# Reshaping a nanobody against an AlpA family regulator

The surface this nanobody covers is made of two helical stretches and nearby loops, offering exposed backbone, hydrophobic side chains and positive charge. It belongs to our target, an AlpA family transcriptional regulator from Simplicispira suum. Every structure and outcome here is a computed prediction, not an assay measurement.

Target sequence: MKSHPPEPPSRPITSFPPGALVRTSDICRDPRRGYAGILPIDRSTWHRWVKSGKAPAGRCLAGTSTRVWEIEVVRSLGTMQ

Starting nanobody: EVQLVESGGGLVQAGGSLRLSCAASGRTSSIYSMGWFRQAPGKERTFVARIIFSIDYTYYADSVKGRFTISRDNAKNTVYLQMNSLKPEDTAIYYCAALVGISRRDDADYWGQGTQVTVSS

Numbering is sequential along each chain, not by an antibody scheme. Mutations are always in the nanobody, and each mutant is built on and compared with the running best, initially the starting design.

## 1. Tyr59→Pro + Arg104→Ser + Arg105→Gln

In CDR2, Tyr59 hydrogen-bonds to the backbone of target Gly53 and Lys54 and rests against Ala55 and Pro56. In CDR3, Arg104 has no steady partner, while Arg105 makes a backbone hydrogen bond to target Lys54. These mutations would impair predicted recognition: true or false?

Result: True, and severely. No reliable pose emerges. Proline removes the ring and may distort the backbone, though the other mutations could contribute.

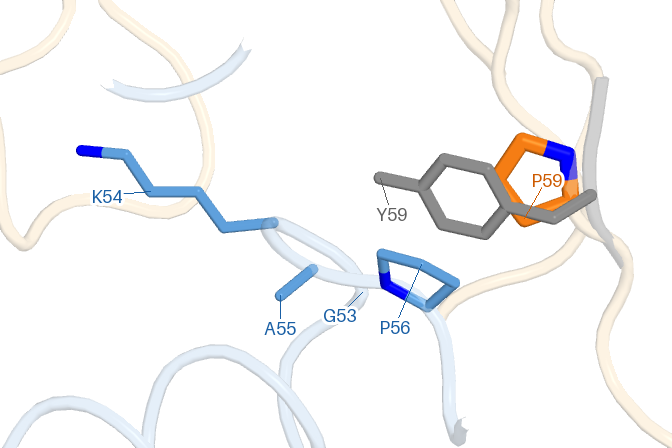
Tyr59→Pro overlaid on the earlier pose near target Gly53 to Pro56, with the old side chain gray, the new one orange and target residues blue. Each close-up shows one of several predicted models, with close polar atoms joined by dashes; the text goes by what most predictions agree on, which may be fewer bonds.

## 2. Arg105→Ser

Arg105 holds target Lys54 through a backbone hydrogen bond. Would serine help or hurt the modelled interaction?

Result: Neither, really, and we keep the starting design. Ser105 makes the same bond, suggesting that the long, charged side chain is dispensable.

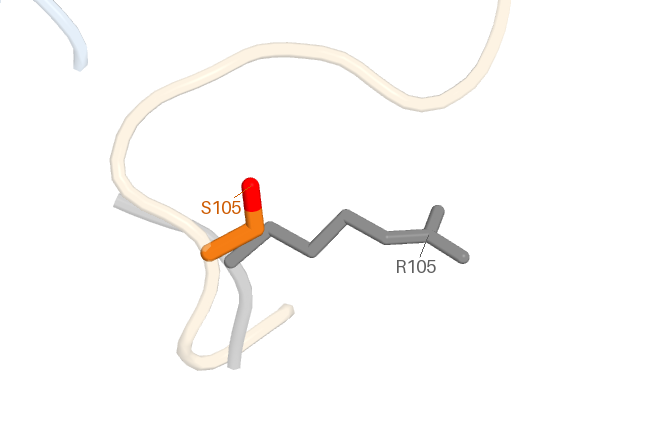
Arg105→Ser, with no target residue near enough to draw.

## 3. Ser54→Arg + Ile102→Gly + Arg105→Ser

Ser54 in CDR2 grazes target Ser76. In CDR3, Ile102 lies against target Gly78 and Met80, and Arg105 bonds to Lys54. Can you tell me whether predicted affinity rises or falls?

Result: It rises, making this the running best. Arg54 finds no steady partner, Gly102 only brushes the target, and Ser105 keeps the backbone bond. Ser103 loses its bond to target Lys54, but Asp106 gains packing and a hydrogen bond with target Trp49. Glycine may let CDR3 settle differently, though its effect is not isolated.

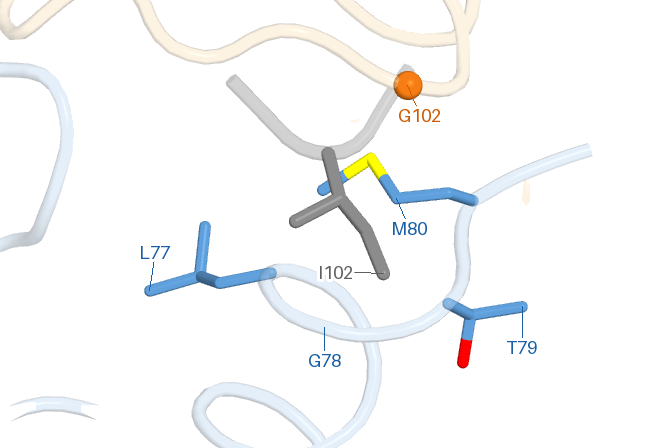
Ile102→Gly beside target Leu77, Gly78, Thr79 and Met80.

## 4. Arg54→Ser + Arg104→Phe + Ala108→Phe

Arg54 and CDR3's Ala108 have no steady contacts, and Arg104 skims target Lys54. Does this mutant show enhanced predicted affinity?

Result: No, it is diminished. Phe104 reaches target Pro40, Trp49, Gly78 and Met80, Phe108 meets Lys54, and Ser54 grazes Ser76. However, Tyr57 loses target Pro56, Asp106 stops packing on Trp49, and Arg50 switches its bond from Gly53 to Lys54. The added bulk may unsettle established contacts.

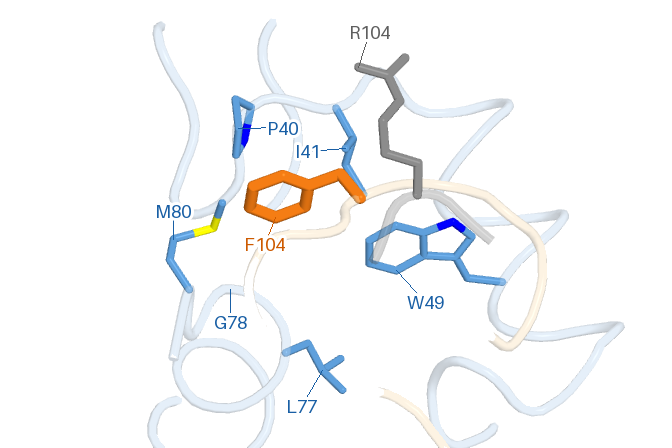
Arg104→Phe among target Pro40, Ile41, Trp49, Leu77, Gly78 and Met80.

## 5. Tyr57→Phe + Asp106→Asn

Tyr57 in CDR2 covers target Pro56 and Val73. Asp106 packs against target Arg48 and Trp49, forms a salt bridge with the first, hydrogen-bonds to the second, and makes a backbone bond to Ser52. Is it true that this pair would impair predicted recognition?

Result: Yes, greatly, and no credible pose is found. Neutral asparagine cannot form the salt bridge, a plausible cause, but Tyr57's hydroxyl disappears too.

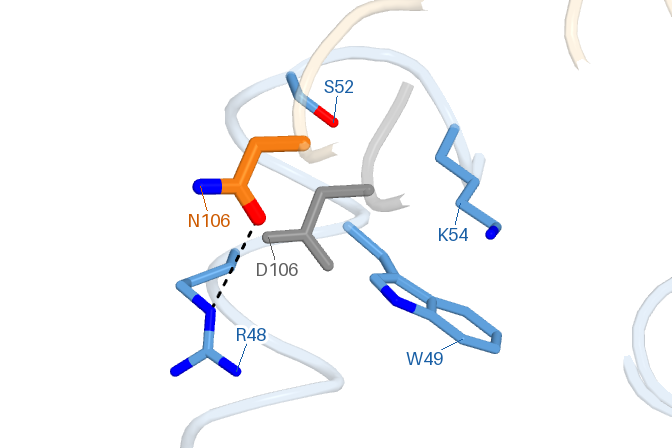
Asp106→Asn with target Arg48, Trp49, Ser52 and Lys54.

## 6. Tyr57→His

Tyr57 lies across target Pro56 and Val73. Would histidine help or hurt the computed interaction?

Result: Hurt, badly, leaving no dependable pose. The smaller, more polar ring probably covers this hydrophobic pair poorly.

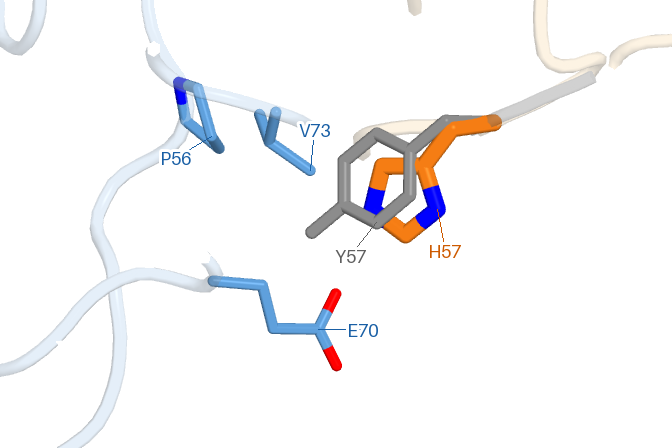
Tyr57→His overlaid on the earlier pose near target Pro56, Glu70 and Val73.

## 7. Tyr59→Phe

Tyr59 hydrogen-bonds to the backbone of target Gly53 and Lys54 and packs against Gly53, Ala55 and Pro56. Does the mutant lose or gain predicted affinity?

Result: It gains, and becomes the running best. Phe59 keeps the packing without the hydrogen bonds. Burying a hydroxyl means stripping away its water, and those bonds may not have repaid the cost.

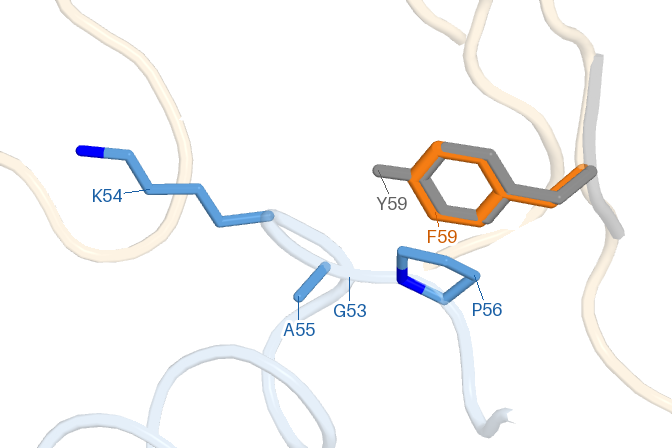
Tyr59→Phe against target Gly53, Lys54, Ala55 and Pro56.

## 8. Tyr32→Phe + Leu99→Met + Ser103→Leu

Tyr32 in CDR1 lightly touches target Lys54, Ser76 and Leu77. In CDR3, Leu99 presses against target Lys54, and Ser103 brushes Lys54 and Thr79. Is predicted affinity enhanced over the running best?

Result: No, it is sharply diminished. Phe32 meets target Met80, Leu103 reaches Pro40, Trp49 and Gly78, and Gly102 gains a backbone bond to Lys54. Met99 has no steady contact, however, and losing leucine's packing may outweigh these additions.

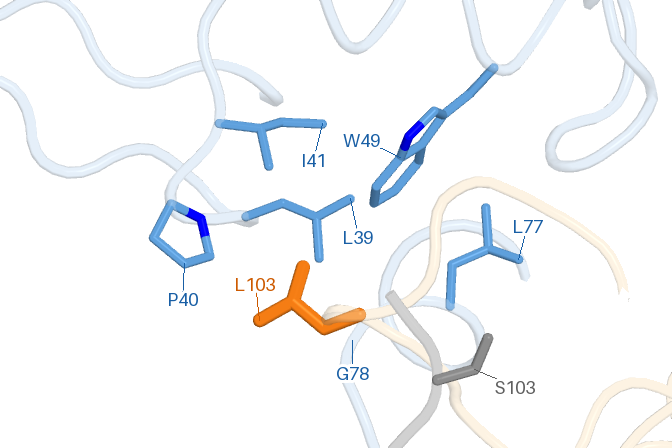
Ser103→Leu near target Pro40, Ile41, Trp49 and Gly78, with the old binder overlaid on the new pose.

## 9. Tyr32→Leu + Gly102→Ala + Ser105→Thr

Tyr32 skims target Lys54, Ser76 and Leu77, Gly102 grazes Thr79, and Ser105 makes the backbone bond to Lys54. These mutations would impair predicted recognition: true?

Result: True, by a wide margin, with no trustworthy pose. Alanine and threonine may restrict CDR3's shape, or the missing ring may matter; we cannot separate them.

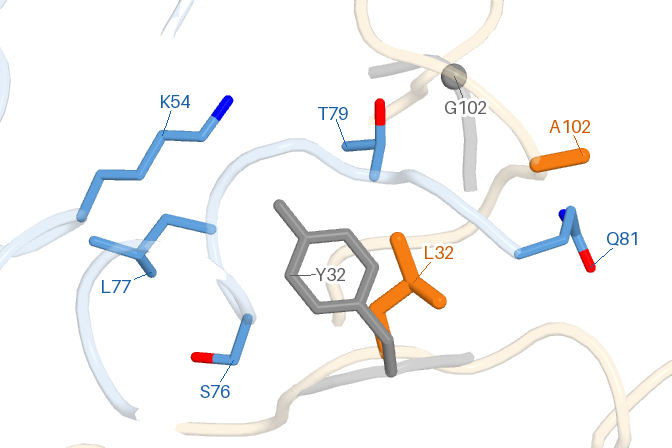
Tyr32→Leu and Gly102→Ala overlaid on the earlier pose near target Lys54, Ser76, Leu77 and Thr79.

## 10. Leu99→Val + Arg104→Tyr

Leu99 rests on target Lys54, while Arg104 has no lasting contact. Would this pair help or hurt the modelled interaction?

Result: Hurt, considerably. Tyr104 packs against target Pro40, Trp49 and Gly78 and bonds to Gly78's backbone. Framework Phe47 gains target Ser52 and Ser103 bonds to Lys54, while Asp106 loses its Ser52 bond. Val99 hardly reaches target Lys54, so it may be too short.

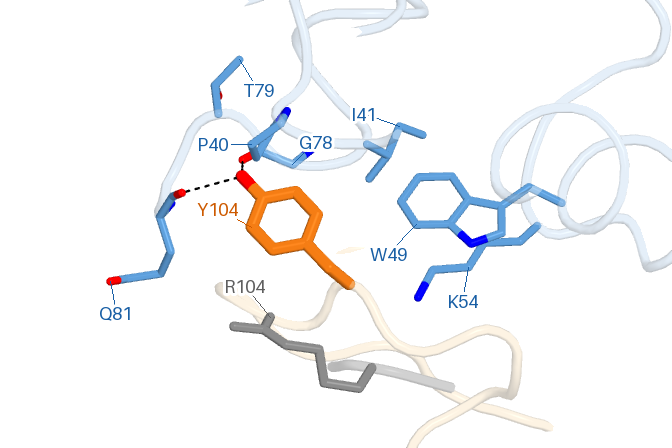
Arg104→Tyr near target Pro40, Ile41, Trp49 and Gly78.

## 11. Met34→Ile + Arg104→Tyr

Neither Met34 in CDR1 nor Arg104 touches the target steadily. Please tell me: is predicted affinity lost or gained?

Result: Gained, giving a new running best. Tyr104 settles on target Pro40, Ile41 and Trp49, a hydrophobic patch that should suit a ring. Tyr32 gains target Leu77 and Phe47 gains Ser52, although Asp106 loses its Ser52 bond. Ile34 makes no steady contact but could act indirectly. The contrast with mutant 10 casts suspicion on Val99.

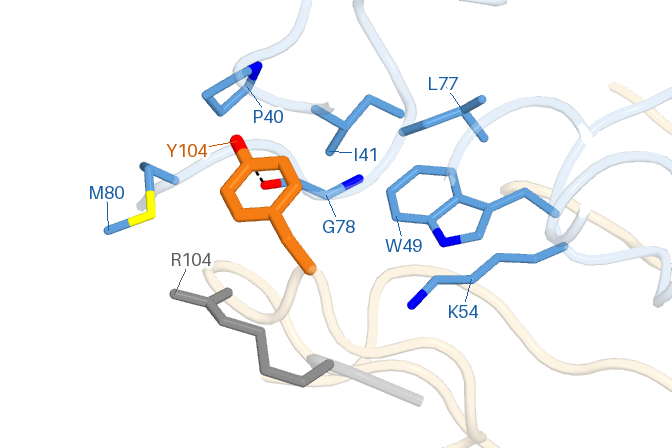
Arg104→Tyr beside target Pro40, Ile41, Trp49 and Leu77.

## 12. Ile52→Tyr + Gly101→His + Asp107→Lys

Ile52 in CDR2 contacts target Leu77. In CDR3, Gly101 has no steady partner and Asp107 brushes target Lys54. Does this mutant show enhanced predicted affinity?

Result: No, it is greatly diminished, and no convincing pose forms. Larger side chains may crowd the interface, and Lys107 could repel target Lys54.

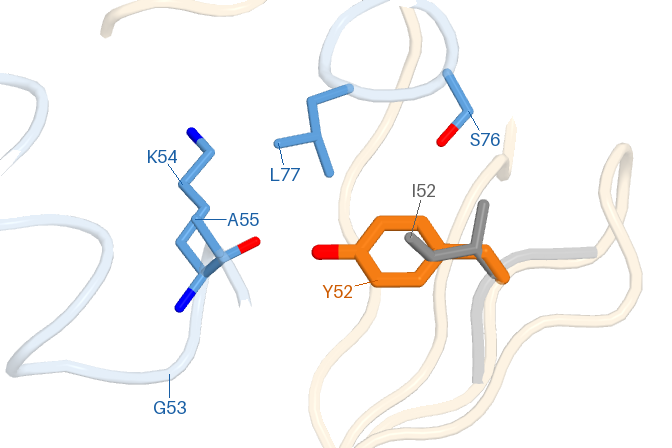
Ile52→Tyr overlaid on the earlier pose near target Lys54, Ala55, Ser76 and Leu77.

## 13. Arg50→Tyr + Arg54→Gly + Phe59→Ser

In CDR2, Arg50 bonds to the backbone of target Gly53, Arg54 skims Glu72, Arg75 and Ser76, and Phe59 covers Gly53, Ala55 and Pro56. True or false: predicted recognition would suffer?

Result: True, heavily, and the pose becomes unreliable. Replacing both Arg50 and Phe59 probably strips away much of the hold on the target's Gly53 loop.

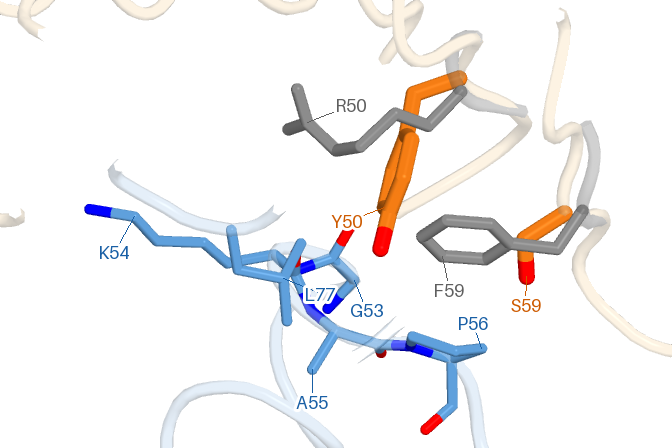
Phe59→Ser and Arg50→Tyr overlaid on the earlier pose near target Gly53 to Pro56 and Leu77.

## 14. Phe59→Tyr + Gly102→Pro

Phe59 sits against target Gly53, Ala55 and Pro56, and Gly102 just reaches Gly78. Would these mutations help or hurt the computed interaction?

Result: Hurt, substantially. Tyr59 restores its hydrogen bonds, Pro102 meets target Met80, and Ser103 bonds to Lys54. Tyr32, though, loses its packing and hydrogen bond with target Gly78. Mutant 7 already favored phenylalanine, and rigid proline may add a penalty by reshaping CDR3.

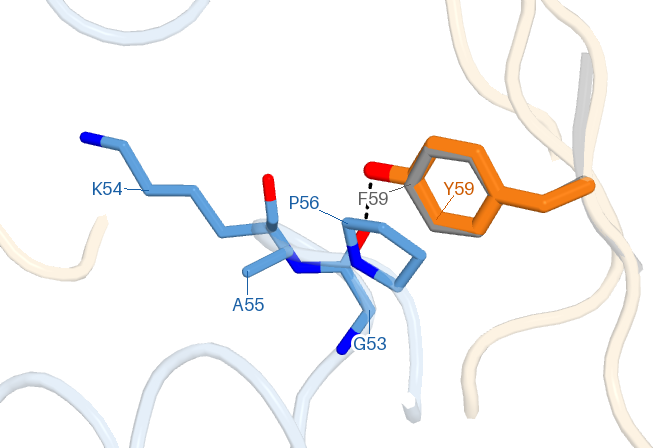
Phe59→Tyr against target Gly53, Lys54, Ala55 and Pro56.

## 15. Tyr32→Leu + Asp106→Thr

Tyr32 packs against target Leu77 and Gly78 and bonds to Gly78's backbone. Asp106 packs and forms a salt bridge with target Arg48, and hydrogen-bonds to Trp49. Can you say whether predicted affinity goes up or down?

Result: Far down. Neither new residue makes steady contact, the pose shifts, and Leu99 and Ser105 let go of target Lys54. Two anchors probably vanish together.

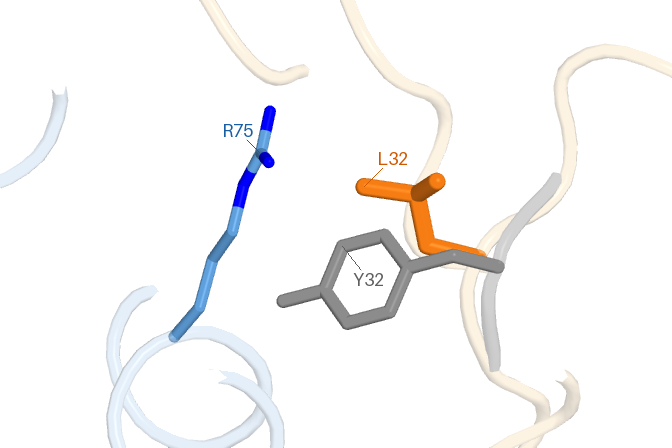
Tyr32→Leu with target Arg75, the old binder overlaid on the new pose.

## 16. Tyr32→Val + Ser103→Asp + Tyr104→Phe

Tyr32 holds target Leu77 and Gly78, Ser103 grazes Lys54, and Tyr104 covers Pro40, Ile41 and Trp49. Is predicted affinity enhanced?

Result: No, diminished. Phe104 keeps the patch and adds target Gly78, Val32 touches Leu77 and Met80, and Asp103 finds no partner. Arg50 gains packing on target Gly53 and Ile52 on Ser76, while Phe47 loses Ser52. The loss of hydrogen bonds from Tyr32 to target Gly78 and from Asp106 to Trp49 may explain the decline.

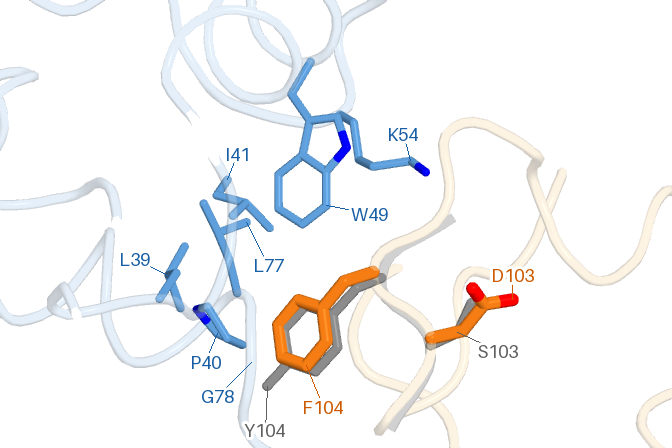
Tyr104→Phe and Ser103→Asp near target Pro40, Ile41, Trp49, Lys54 and Gly78.

## 17. Leu99→Phe

Leu99 leans on target Lys54. Phenylalanine would impair predicted recognition: true?

Result: True, it is impaired. Phe99 still touches target Lys54, and Arg50 and Arg54 gain bonds to the backbone of target Lys54 and Gln81, respectively. Asp106, however, stops packing on target Arg48. With valine and methionine also in weaker mutants, leucine's particular shape seems to fit best.

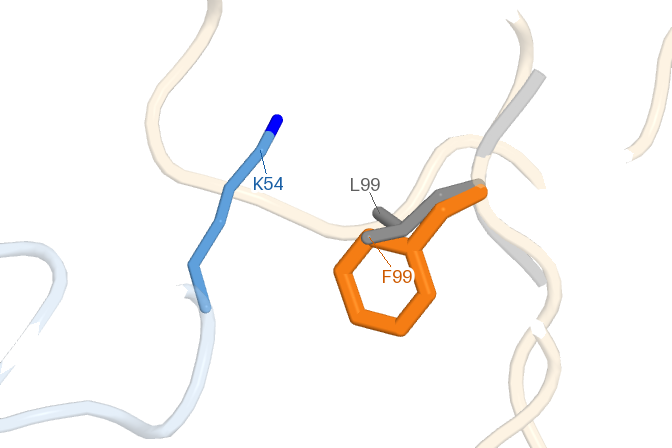
Leu99→Phe beside target Lys54.

## 18. Ile55→Tyr + Phe59→Tyr + Asp106→Asn

Ile55 in CDR2 contacts target Val73 and Ser76, Phe59 covers Gly53, Ala55 and Pro56, and Asp106 engages Arg48 and Trp49. Would these mutations help or hurt the modelled interaction?

Result: Hurt, severely, with no believable pose. The lost charge, restored hydroxyl and added bulk at position 55 could all contribute.

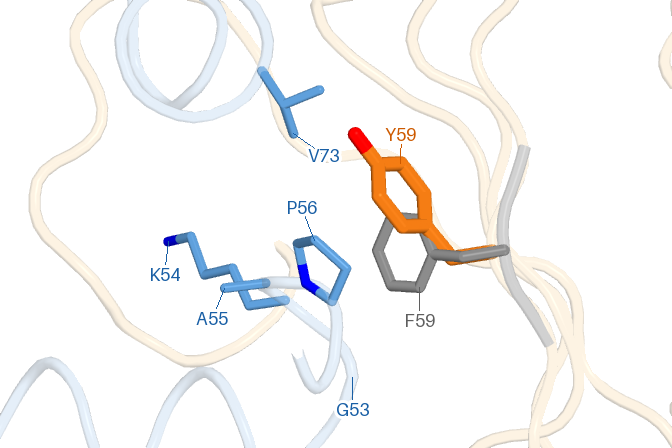
Phe59→Tyr overlaid on the earlier pose near target Gly53 to Pro56 and Val73.

## What this target wants

The overall best is mutant 11, carrying Met34→Ile + Ser54→Arg + Tyr59→Phe + Ile102→Gly + Arg104→Tyr + Arg105→Ser. It is predicted to bind far better than the start, with moderate confidence in its interface.

Final nanobody: EVQLVESGGGLVQAGGSLRLSCAASGRTSSIYSIGWFRQAPGKERTFVARIIFRIDYTFYADSVKGRFTISRDNAKNTVYLQMNSLKPEDTAIYYCAALVGGSYSDDADYWGQGTQVTVSS

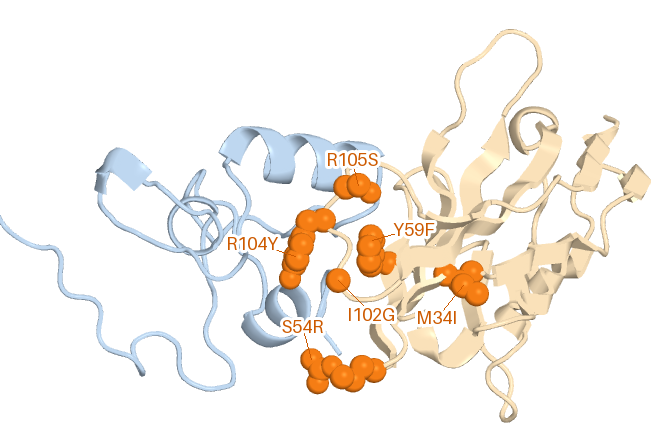
The final complex, with the target pale blue, the binder pale orange and side chains that differ from the start as orange spheres.

The predictions favor rings on the target's hydrophobic surfaces: Tyr57 over Pro56 and Val73, Phe59 over Gly53, Ala55 and Pro56, and Tyr104 over Pro40, Ile41 and Trp49. Leucine at 99 suits target Lys54, while Ile52, Ile55 and Phe47 supply further packing.

The favored polar anchors are Asp106's negative charge beside target Arg48 and Trp49, Arg50 at the Gly53 backbone, and Tyr32 at the Gly78 backbone. Position 105 bonds through its backbone and accepts serine or arginine, and glycine at 102 may give CDR3 useful freedom.

Single mutations argue against histidine at 57, tyrosine at 59 and phenylalanine at 99. Combined mutations suggest, less firmly, avoiding a neutral residue at 106 or replacing Tyr32 or Gly102. Above all, the predictions seldom favor new contacts that come at the expense of these anchors.